Variants of a minibinder against a bacterial four helix bundle protein

The target was a bacterial four helix bundle protein, or one domain of it: MKLEELKVYQISMDLADEVHDLVTQWDHFYKYSTAQQLLDAADSISANISEGFGRFHFKDHKNFLYFSRGSLFETKTWLTKAYRRNLITEEKFNELIEKYNSLGIKLNNYINSIGPKNS

The starting binder had this sequence: MTAEEAVRELRRRHGGRPSGAEADRAALELLLAVPDPAERRRAAALFEEKEGFNKDNLLEKVAELLQ

Predicted structure:
């Protein structure tokens, strides 16, 4: 399987693009503060998935996926901060939170699939 | 090199713990040093059983490198 075919990778990449498009509209003050933190966290989700995908040891693979899951929580935190700071609408906030929650479920399922085949 | 020799050498280099990219490189190098395909599959299975490597990903990469 190629990295680009992995669903959690595809979704995390697409969501980071949505976040990028969102934050590029913000005032310059927020671009060097809240926007930077939010986008960095969102980009780190896919970056950690890809780094784990390049490992051949199951433990190393899962460790990077744990880092990815951490970045997902950080993304939700910065989305919440952006909402509290009136940088995004309630509608957009709820939409993105739902999409990241759905990604979190898929990521957890992917983590649980990592390991030797049983027999 | 036999499958048993490969896993012993991997363990000797590892000190008994995986350590990321260096361990991955060692696993691939040792599998490449096993010329017989059946022995190579056995070595990868031992790497999984004894050291926690993903044998299928290792063998896929080795096949790619041997093209």
């Amino acid at each position: 399987m190629k990295l680009e075919e992995l669903k959690v990778y595809q979704i995390s990449m697409d969501l980071a693009d949505e976040v990028h498009d969102l934050v590029t509209q913000w005032d310059h003050f927020y671009k060097y503060s809240t926007a930077q933190q939010l986008l960095d966290a969102a980009d780190s989700i896919s970056a950690n998935i890809s780094e784990g995908f390049g490992r051949f040891h199951f433990k190393d693979h899962k460790n990077f996926l744990y880092f990815s899951r951490g970045s997902l929580f950080e993304t939700k935190t910065w989305l919440t901060k952006a909402y509290r700071r009136n940088l995004i609408t309630e509608e957009k906030f709820n939409e993105l939170i739902e999409k990241y929650n759905s990604l979190g479920i898929k990521l957890n399922n992917y983590i649980n699939s990592i390991g030797p085949k049983n027999s | 090199m036999t499958a048993e020799e490969a896993v012993r050498e991997l363990r000797r280099r590892h000190g008994g713990r995986p350590s990321g990219a260096e361990a991955d490189r060692a696993a691939l190098e040792l599998l490449l040093a096993v010329p017989d395909p059946a022995e190579r599959r056995r070595a990868a299975a031992l790497f999984e059983e004894k050291e926690g490597f993903n044998k299928d990903n290792l063998l896929e990469k080795v096949a790619e490198l041997l093209q």

All structures and binding effects described here were computed, and would need confirming by experiment.

The first variant put Pro18Leu and Phe53Leu into the starting binder, and predicted affinity fell sharply. Both sites lay in loops: Pro18 had only grazed the target's His57, while the binder's Phe53 had rested against the target's Phe56 and His57. No reliable bound structure emerged. Losing an aromatic ring beside two others was a plausible cause, but the two mutations could not be separated.

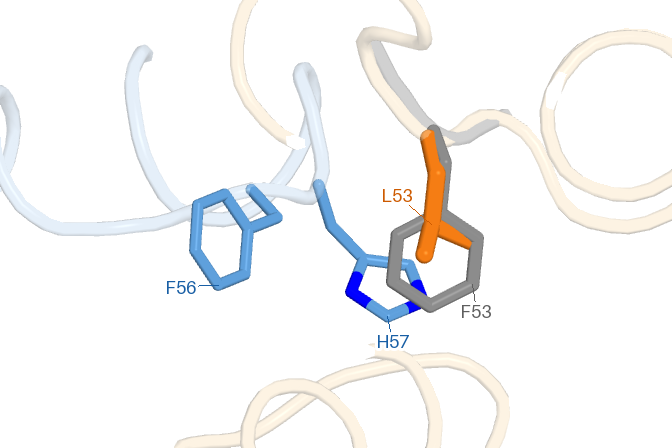
Phe53Leu is shown near the target's Phe56 and His57, with the old side chain in gray, the new one in orange and target residues in blue. In every panel, a dashed line is a polar contact in that particular model; the discussion ignores those that don't recur across predictions.

Asn57Gly, in the binder's fourth helix, was predicted to bind better. The asparagine had lain against the target's Phe56, which the glycine hardly reached. Reduced contact did not itself explain the gain, though asparagine may have been a poor fit for this spot. The variant became the template, the design on which further mutations were made and against which they were judged.

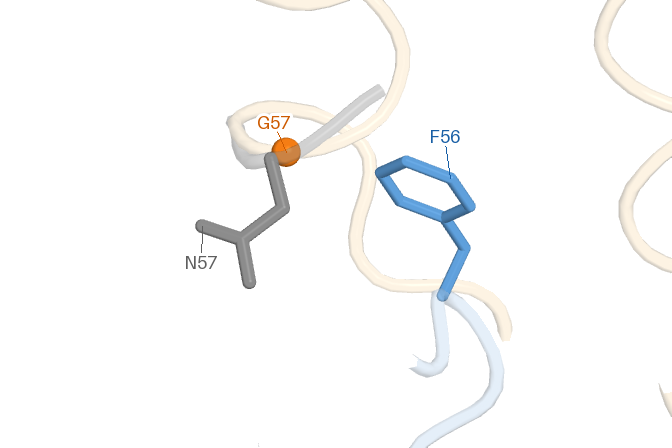
Asn57Gly is shown beside the target's Phe56.

Asn54Asp with Leu58Pro was strongly disfavored by the calculation. The binder's loop residue Asn54 had formed a backbone-to-backbone hydrogen bond with the target's Phe56 and leaned on its Phe58, while Leu58 in the fourth helix had pressed against Phe56. The variant could not be placed with confidence. A new charge beside an aromatic ring or a helix-breaking proline could each have been responsible.

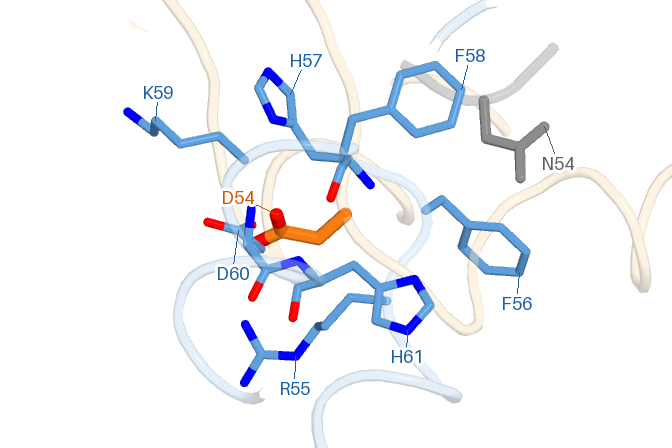
Asn54Asp is overlaid on the template's pose, with target residues Arg55 through His61.

Combining His14Phe and Pro18Ala lowered predicted affinity greatly. Neither binder residue, one in the first helix and the other in the following loop, had held a steady contact with the target in the template. The contacts therefore did not explain why the binding arrangement became uncertain; an effect on the binder's own shape was one possibility.

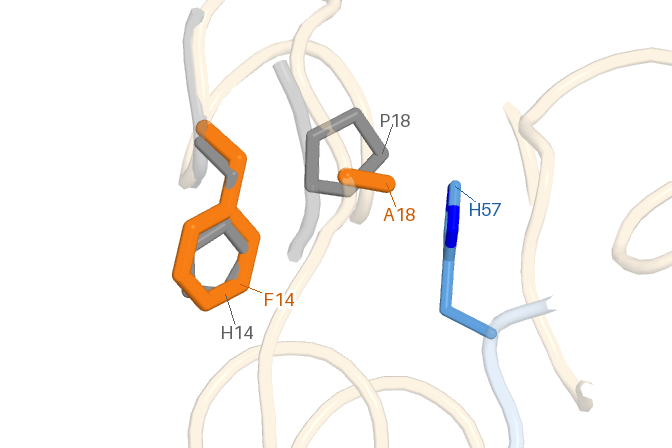
Pro18Ala and His14Phe are overlaid on the template's pose, with the target's His57.

The variant carrying Gly52Met and Phe53Tyr was predicted to bind much worse. In the binder's loop, Gly52 had paired its backbone with that of the target's Phe58, and its neighbor had contacted the target's Phe56 and His57. No dependable complex was obtained. Methionine may have resisted a backbone shape that glycine allowed, or the tyrosine hydroxyl may have lacked room.

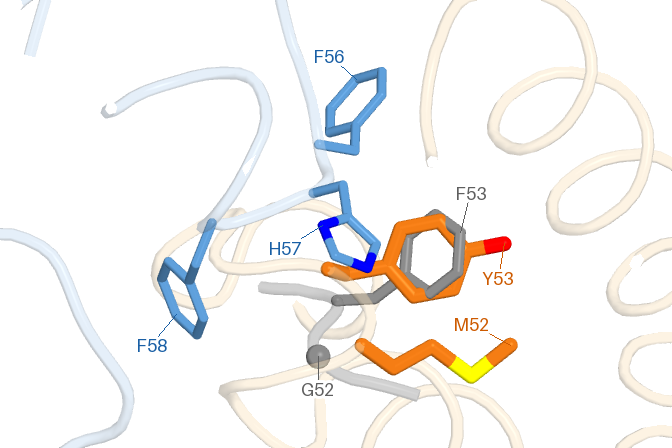
Phe53Tyr and Gly52Met are overlaid on the template's pose, with the target's Phe56, His57 and Phe58.

On its own, Leu58Ser was predicted to be very harmful. This fourth-helix leucine had given the target's Phe56 a nonpolar surface to lie against, and with serine the binder had no well-defined position. A small polar side chain probably could not cover the ring in the same way.

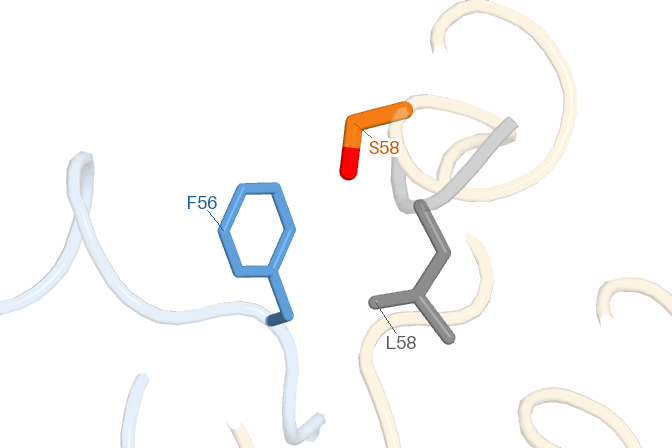
Leu58Ser is overlaid on the template's pose, beside the target's Phe56.

With Asp24Leu and Asn54Val, predicted affinity dropped steeply. Both binder residues had hydrogen bonded to the backbone of the target's Phe56, and Asp24, in the second helix, had also nestled against that residue. The new complex was too uncertain to interpret. Leucine could not supply aspartate's side-chain hydrogen bond, and branched valine may have strained the loop, but their shares of the loss were unknown.

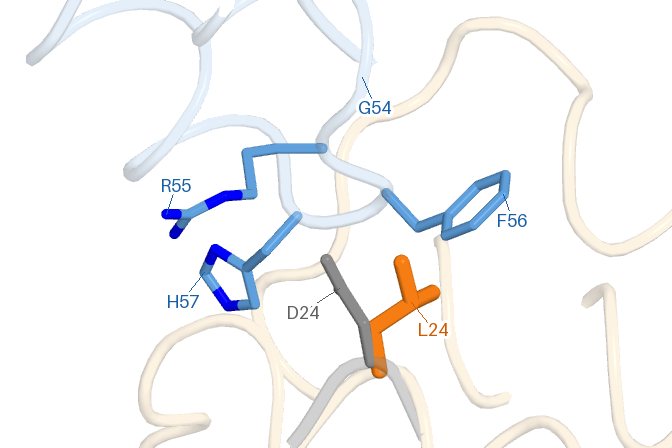
Asp24Leu is overlaid on the template's pose, with target residues Gly54 through His57.

The calculation heavily disfavored Leu28Ser together with Phe53Trp. The binder's Leu28, in the second helix, and its Phe53 had both helped enclose the target's Phe56. No convincing bound arrangement remained, perhaps because serine removed nonpolar surface, because tryptophan crowded the site, or both.

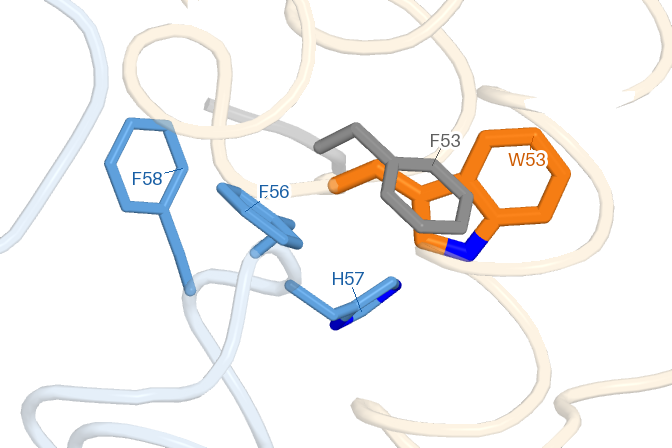
Phe53Trp is overlaid on the template's pose, with the target's Phe56, His57 and Phe58.

Gly20Tyr paired with Asn54Leu was predicted to bind far worse. The backbone of the binder's loop residue Gly20 had hydrogen bonded to the target's Asp60, and Asn54 had engaged the target's Phe56 and Phe58. Either replacement might have disturbed its loop, but there was no trustworthy structure to show which.

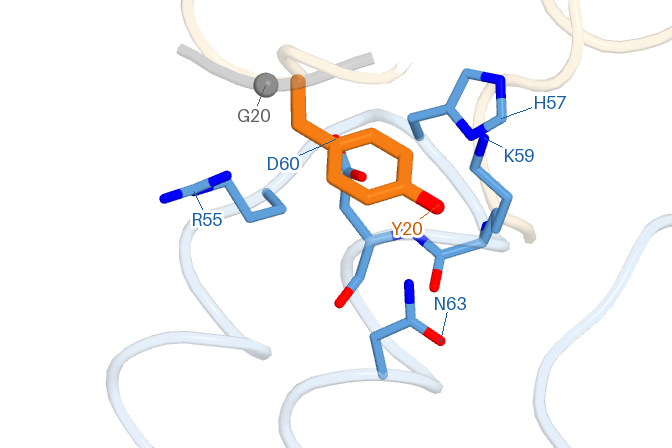
Gly20Tyr is overlaid on the template's pose, near target residues including Arg55, His57 and Asp60.

Gly20Ala and Gly52Asn together brought a large fall in predicted affinity. These binder glycines had made backbone hydrogen bonds to the target's Asp60 and Phe58, respectively, and without them the placement was unreliable. An added side chain may have altered a loop's shape, although neither mutation was tested alone.

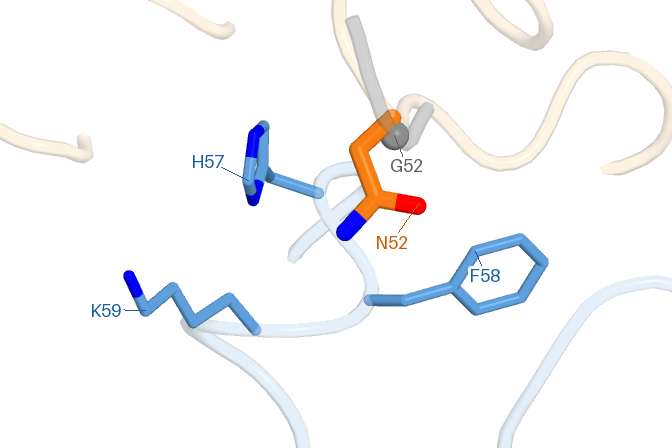
Gly52Asn is shown with the target's His57, Phe58 and Lys59.

The single mutation Glu48Phe, in the binder's third helix, was strongly disfavored by the calculation. Glutamate had fitted against the target's Phe58 and Pro116, whereas phenylalanine gave no credible complex. Despite those nonpolar neighbors, the site apparently suited a slender, flexible, charged side chain better than a bulky ring.

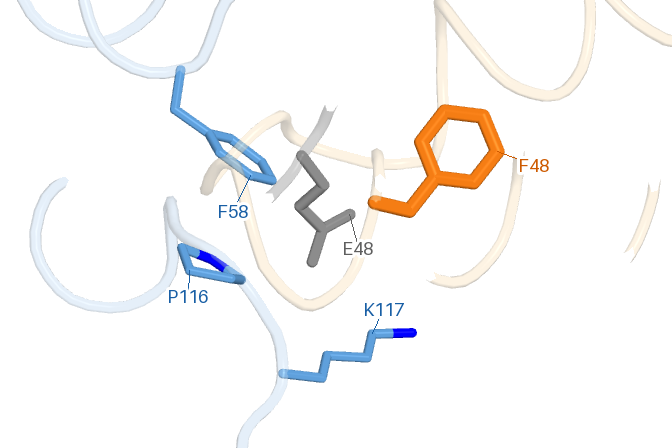
Glu48Phe is overlaid on the template's pose, with the target's Phe58, Pro116 and Lys117.

Phe53Ile with Asp56Glu was predicted to be very harmful. The isoleucine still met the target's Phe56 and His57, and Glu56 in the fourth helix lay against the target's Lys117 and formed a salt bridge, where aspartate had scarcely reached. The target's His57 gained a hydrogen bond from the binder's Asp24 but lost one from the backbone of the binder's Glu51. These contacts did not readily explain so large a loss, and showed that an added salt bridge was no guarantee of improvement.

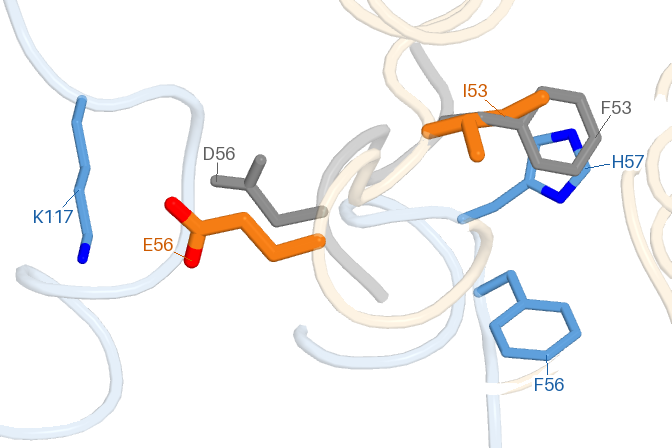
Phe53Ile and Asp56Glu are shown with the target's Phe56, His57 and Lys117.

With Ala21Arg and Gly57Lys, predicted affinity rose. Unlike glycine, the binder's Lys57 lay along the target's Phe56 and hydrogen bonded to the backbone of the target's Phe53 and Arg55. Its long nonpolar stem and charged tip may have offered a reach that the original asparagine lacked. In the second helix, Ala21 had only brushed the target's Arg55; Arg21 formed a salt bridge with the target's Glu51 but also brought positive charge close to Arg55. Neither mutation could be credited alone, and both entered the template.

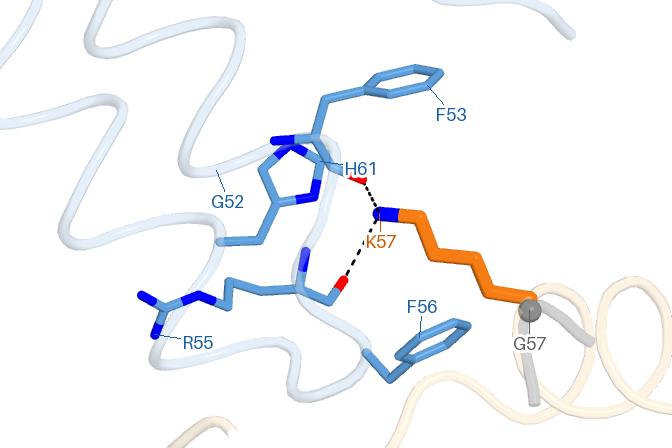
Gly57Lys is shown with the target's Gly52, Phe53, Arg55, Phe56 and His61.

Phe53Met alone was predicted to bind much worse. The binder lost the ring that had met the target's Phe56 and His57, and its bound position became uncertain. This variant isolated position 53 and suggested that nonpolar character was not enough. Alongside the paired variants containing leucine, isoleucine, tyrosine and tryptophan, it pointed to a need for phenylalanine's particular size and flat shape.

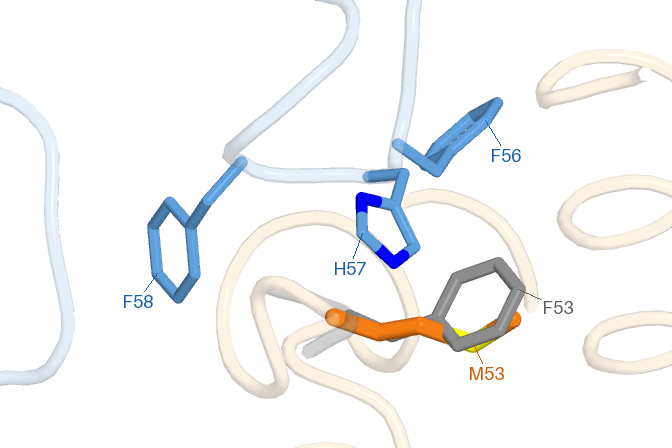
Phe53Met is overlaid on the template's pose, with the target's Phe56, His57 and Phe58.

Arg21Leu combined with Lys55Glu was favored by the calculation. Leu21 gave up the salt bridge to the target's Glu51, but settled against the target's Arg55 without a competing positive charge. In the binder's fourth helix, Lys55 had lacked a steady partner, whereas Glu55 formed a salt bridge with the target's Lys117. The binder's Glu48 also gained a salt bridge to Lys117 and a hydrogen bond to its backbone, while the binder's Ser19 lost its contacts with the target's His57 and Asp60. Better charge matching at either site could have accounted for the gain, and both mutations were carried into the template.

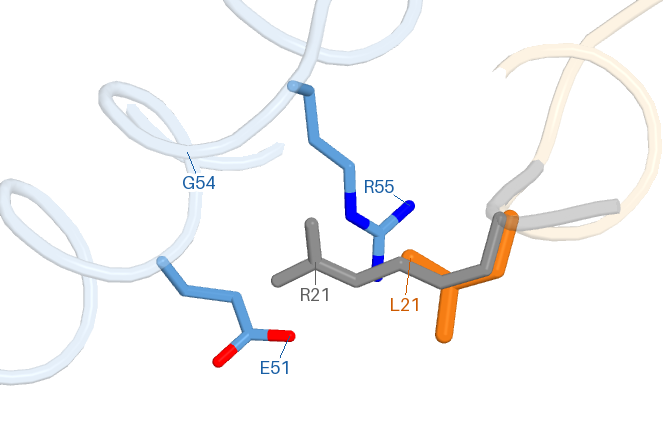
Arg21Leu is shown with the target's Glu51, Gly54 and Arg55.

Gly20Glu made predicted affinity fall sharply. The backbone hydrogen bond from this binder loop switched from the target's Asp60 to its Arg55, and the binder's Asp24 gained a salt bridge with Arg55. Placing another negative charge near the target's Asp60, which already lay close to Asp24, may have outweighed that gain.

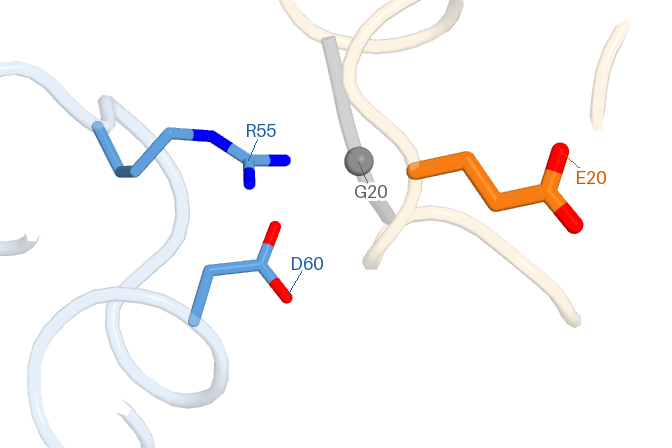
Gly20Glu is shown with the target's Arg55 and Asp60.

At the same position, Gly20Ser left predicted affinity about unchanged. Serine produced the same switch to the target's Arg55 and the same Asp24 salt bridge, and the binder's Ser19 regained its contacts with the target's His57 and Asp60. The switch alone was thus unlikely to explain the glutamate result, leaving size or charge as likelier causes. The template kept glycine.

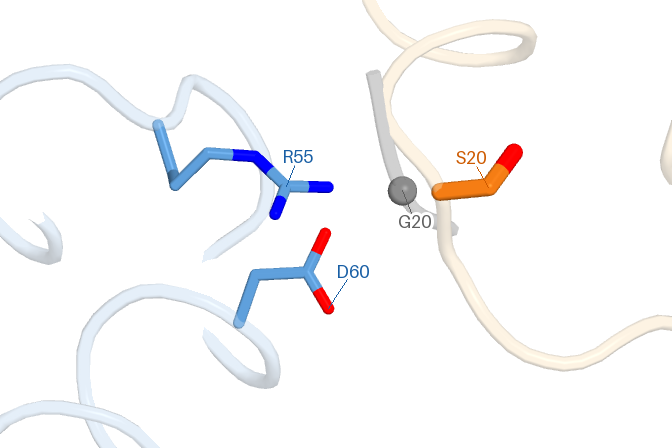
Gly20Ser is shown with the target's Arg55 and Asp60.

Ala63Glu was predicted to be harmless, with no clear benefit. Neither side chain at this position in the binder's fourth helix made lasting contact with the target, which probably explained the indifference. The mutation was not carried forward.

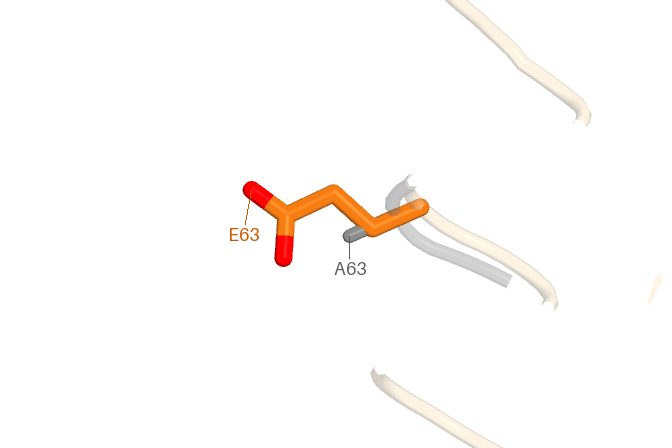
Ala63Glu is shown, with no target residue near enough to draw.

The best design overall carried Ala21Leu, Lys55Glu and Asn57Lys relative to the start. It was predicted to bind far better than the starting binder, through a confidently modelled interface.

Its sequence was: MTAEEAVRELRRRHGGRPSGLEADRAALELLLAVPDPAERRRAAALFEEKEGFNEDKLLEKVAELLQ

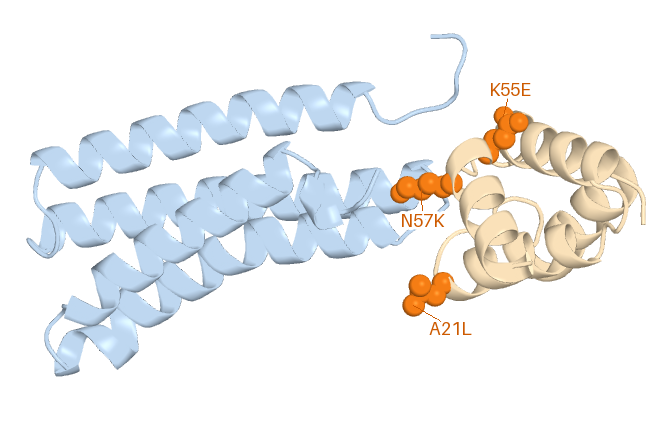
The whole final complex is shown with the target in pale blue, the binder in pale orange and the side chains that differ from the start as orange spheres.

Taken together, the predictions favored a binder that surrounded the target's Phe56 and hydrogen bonded to the loop carrying it. The binder's Leu28, Phe53, Leu58, Lys57 and Lys61 supplied the enclosure, with single mutations supporting phenylalanine at 53 and a sizeable nonpolar side chain at 58. The binder's Asp24 and the backbone of its Glu51, Gly52 and Asn54 held the target's Phe56 to Phe58 stretch, although none of these positions was varied alone. At binder position 57, the preferred designs had a lysine that reached the target's backbone and, in the final complex, its His61.

Around that core, the predictions favored acidic binder residues at 48, 55 and 56 facing the target's Lys117, a nonpolar residue at 21 beside the target's Arg55, and glycine or serine at 20. They argued against glutamate at 20, phenylalanine at 48, serine at 58, and replacements in the binder's loop from Gly52 to Asn54, even those that looked chemically conservative.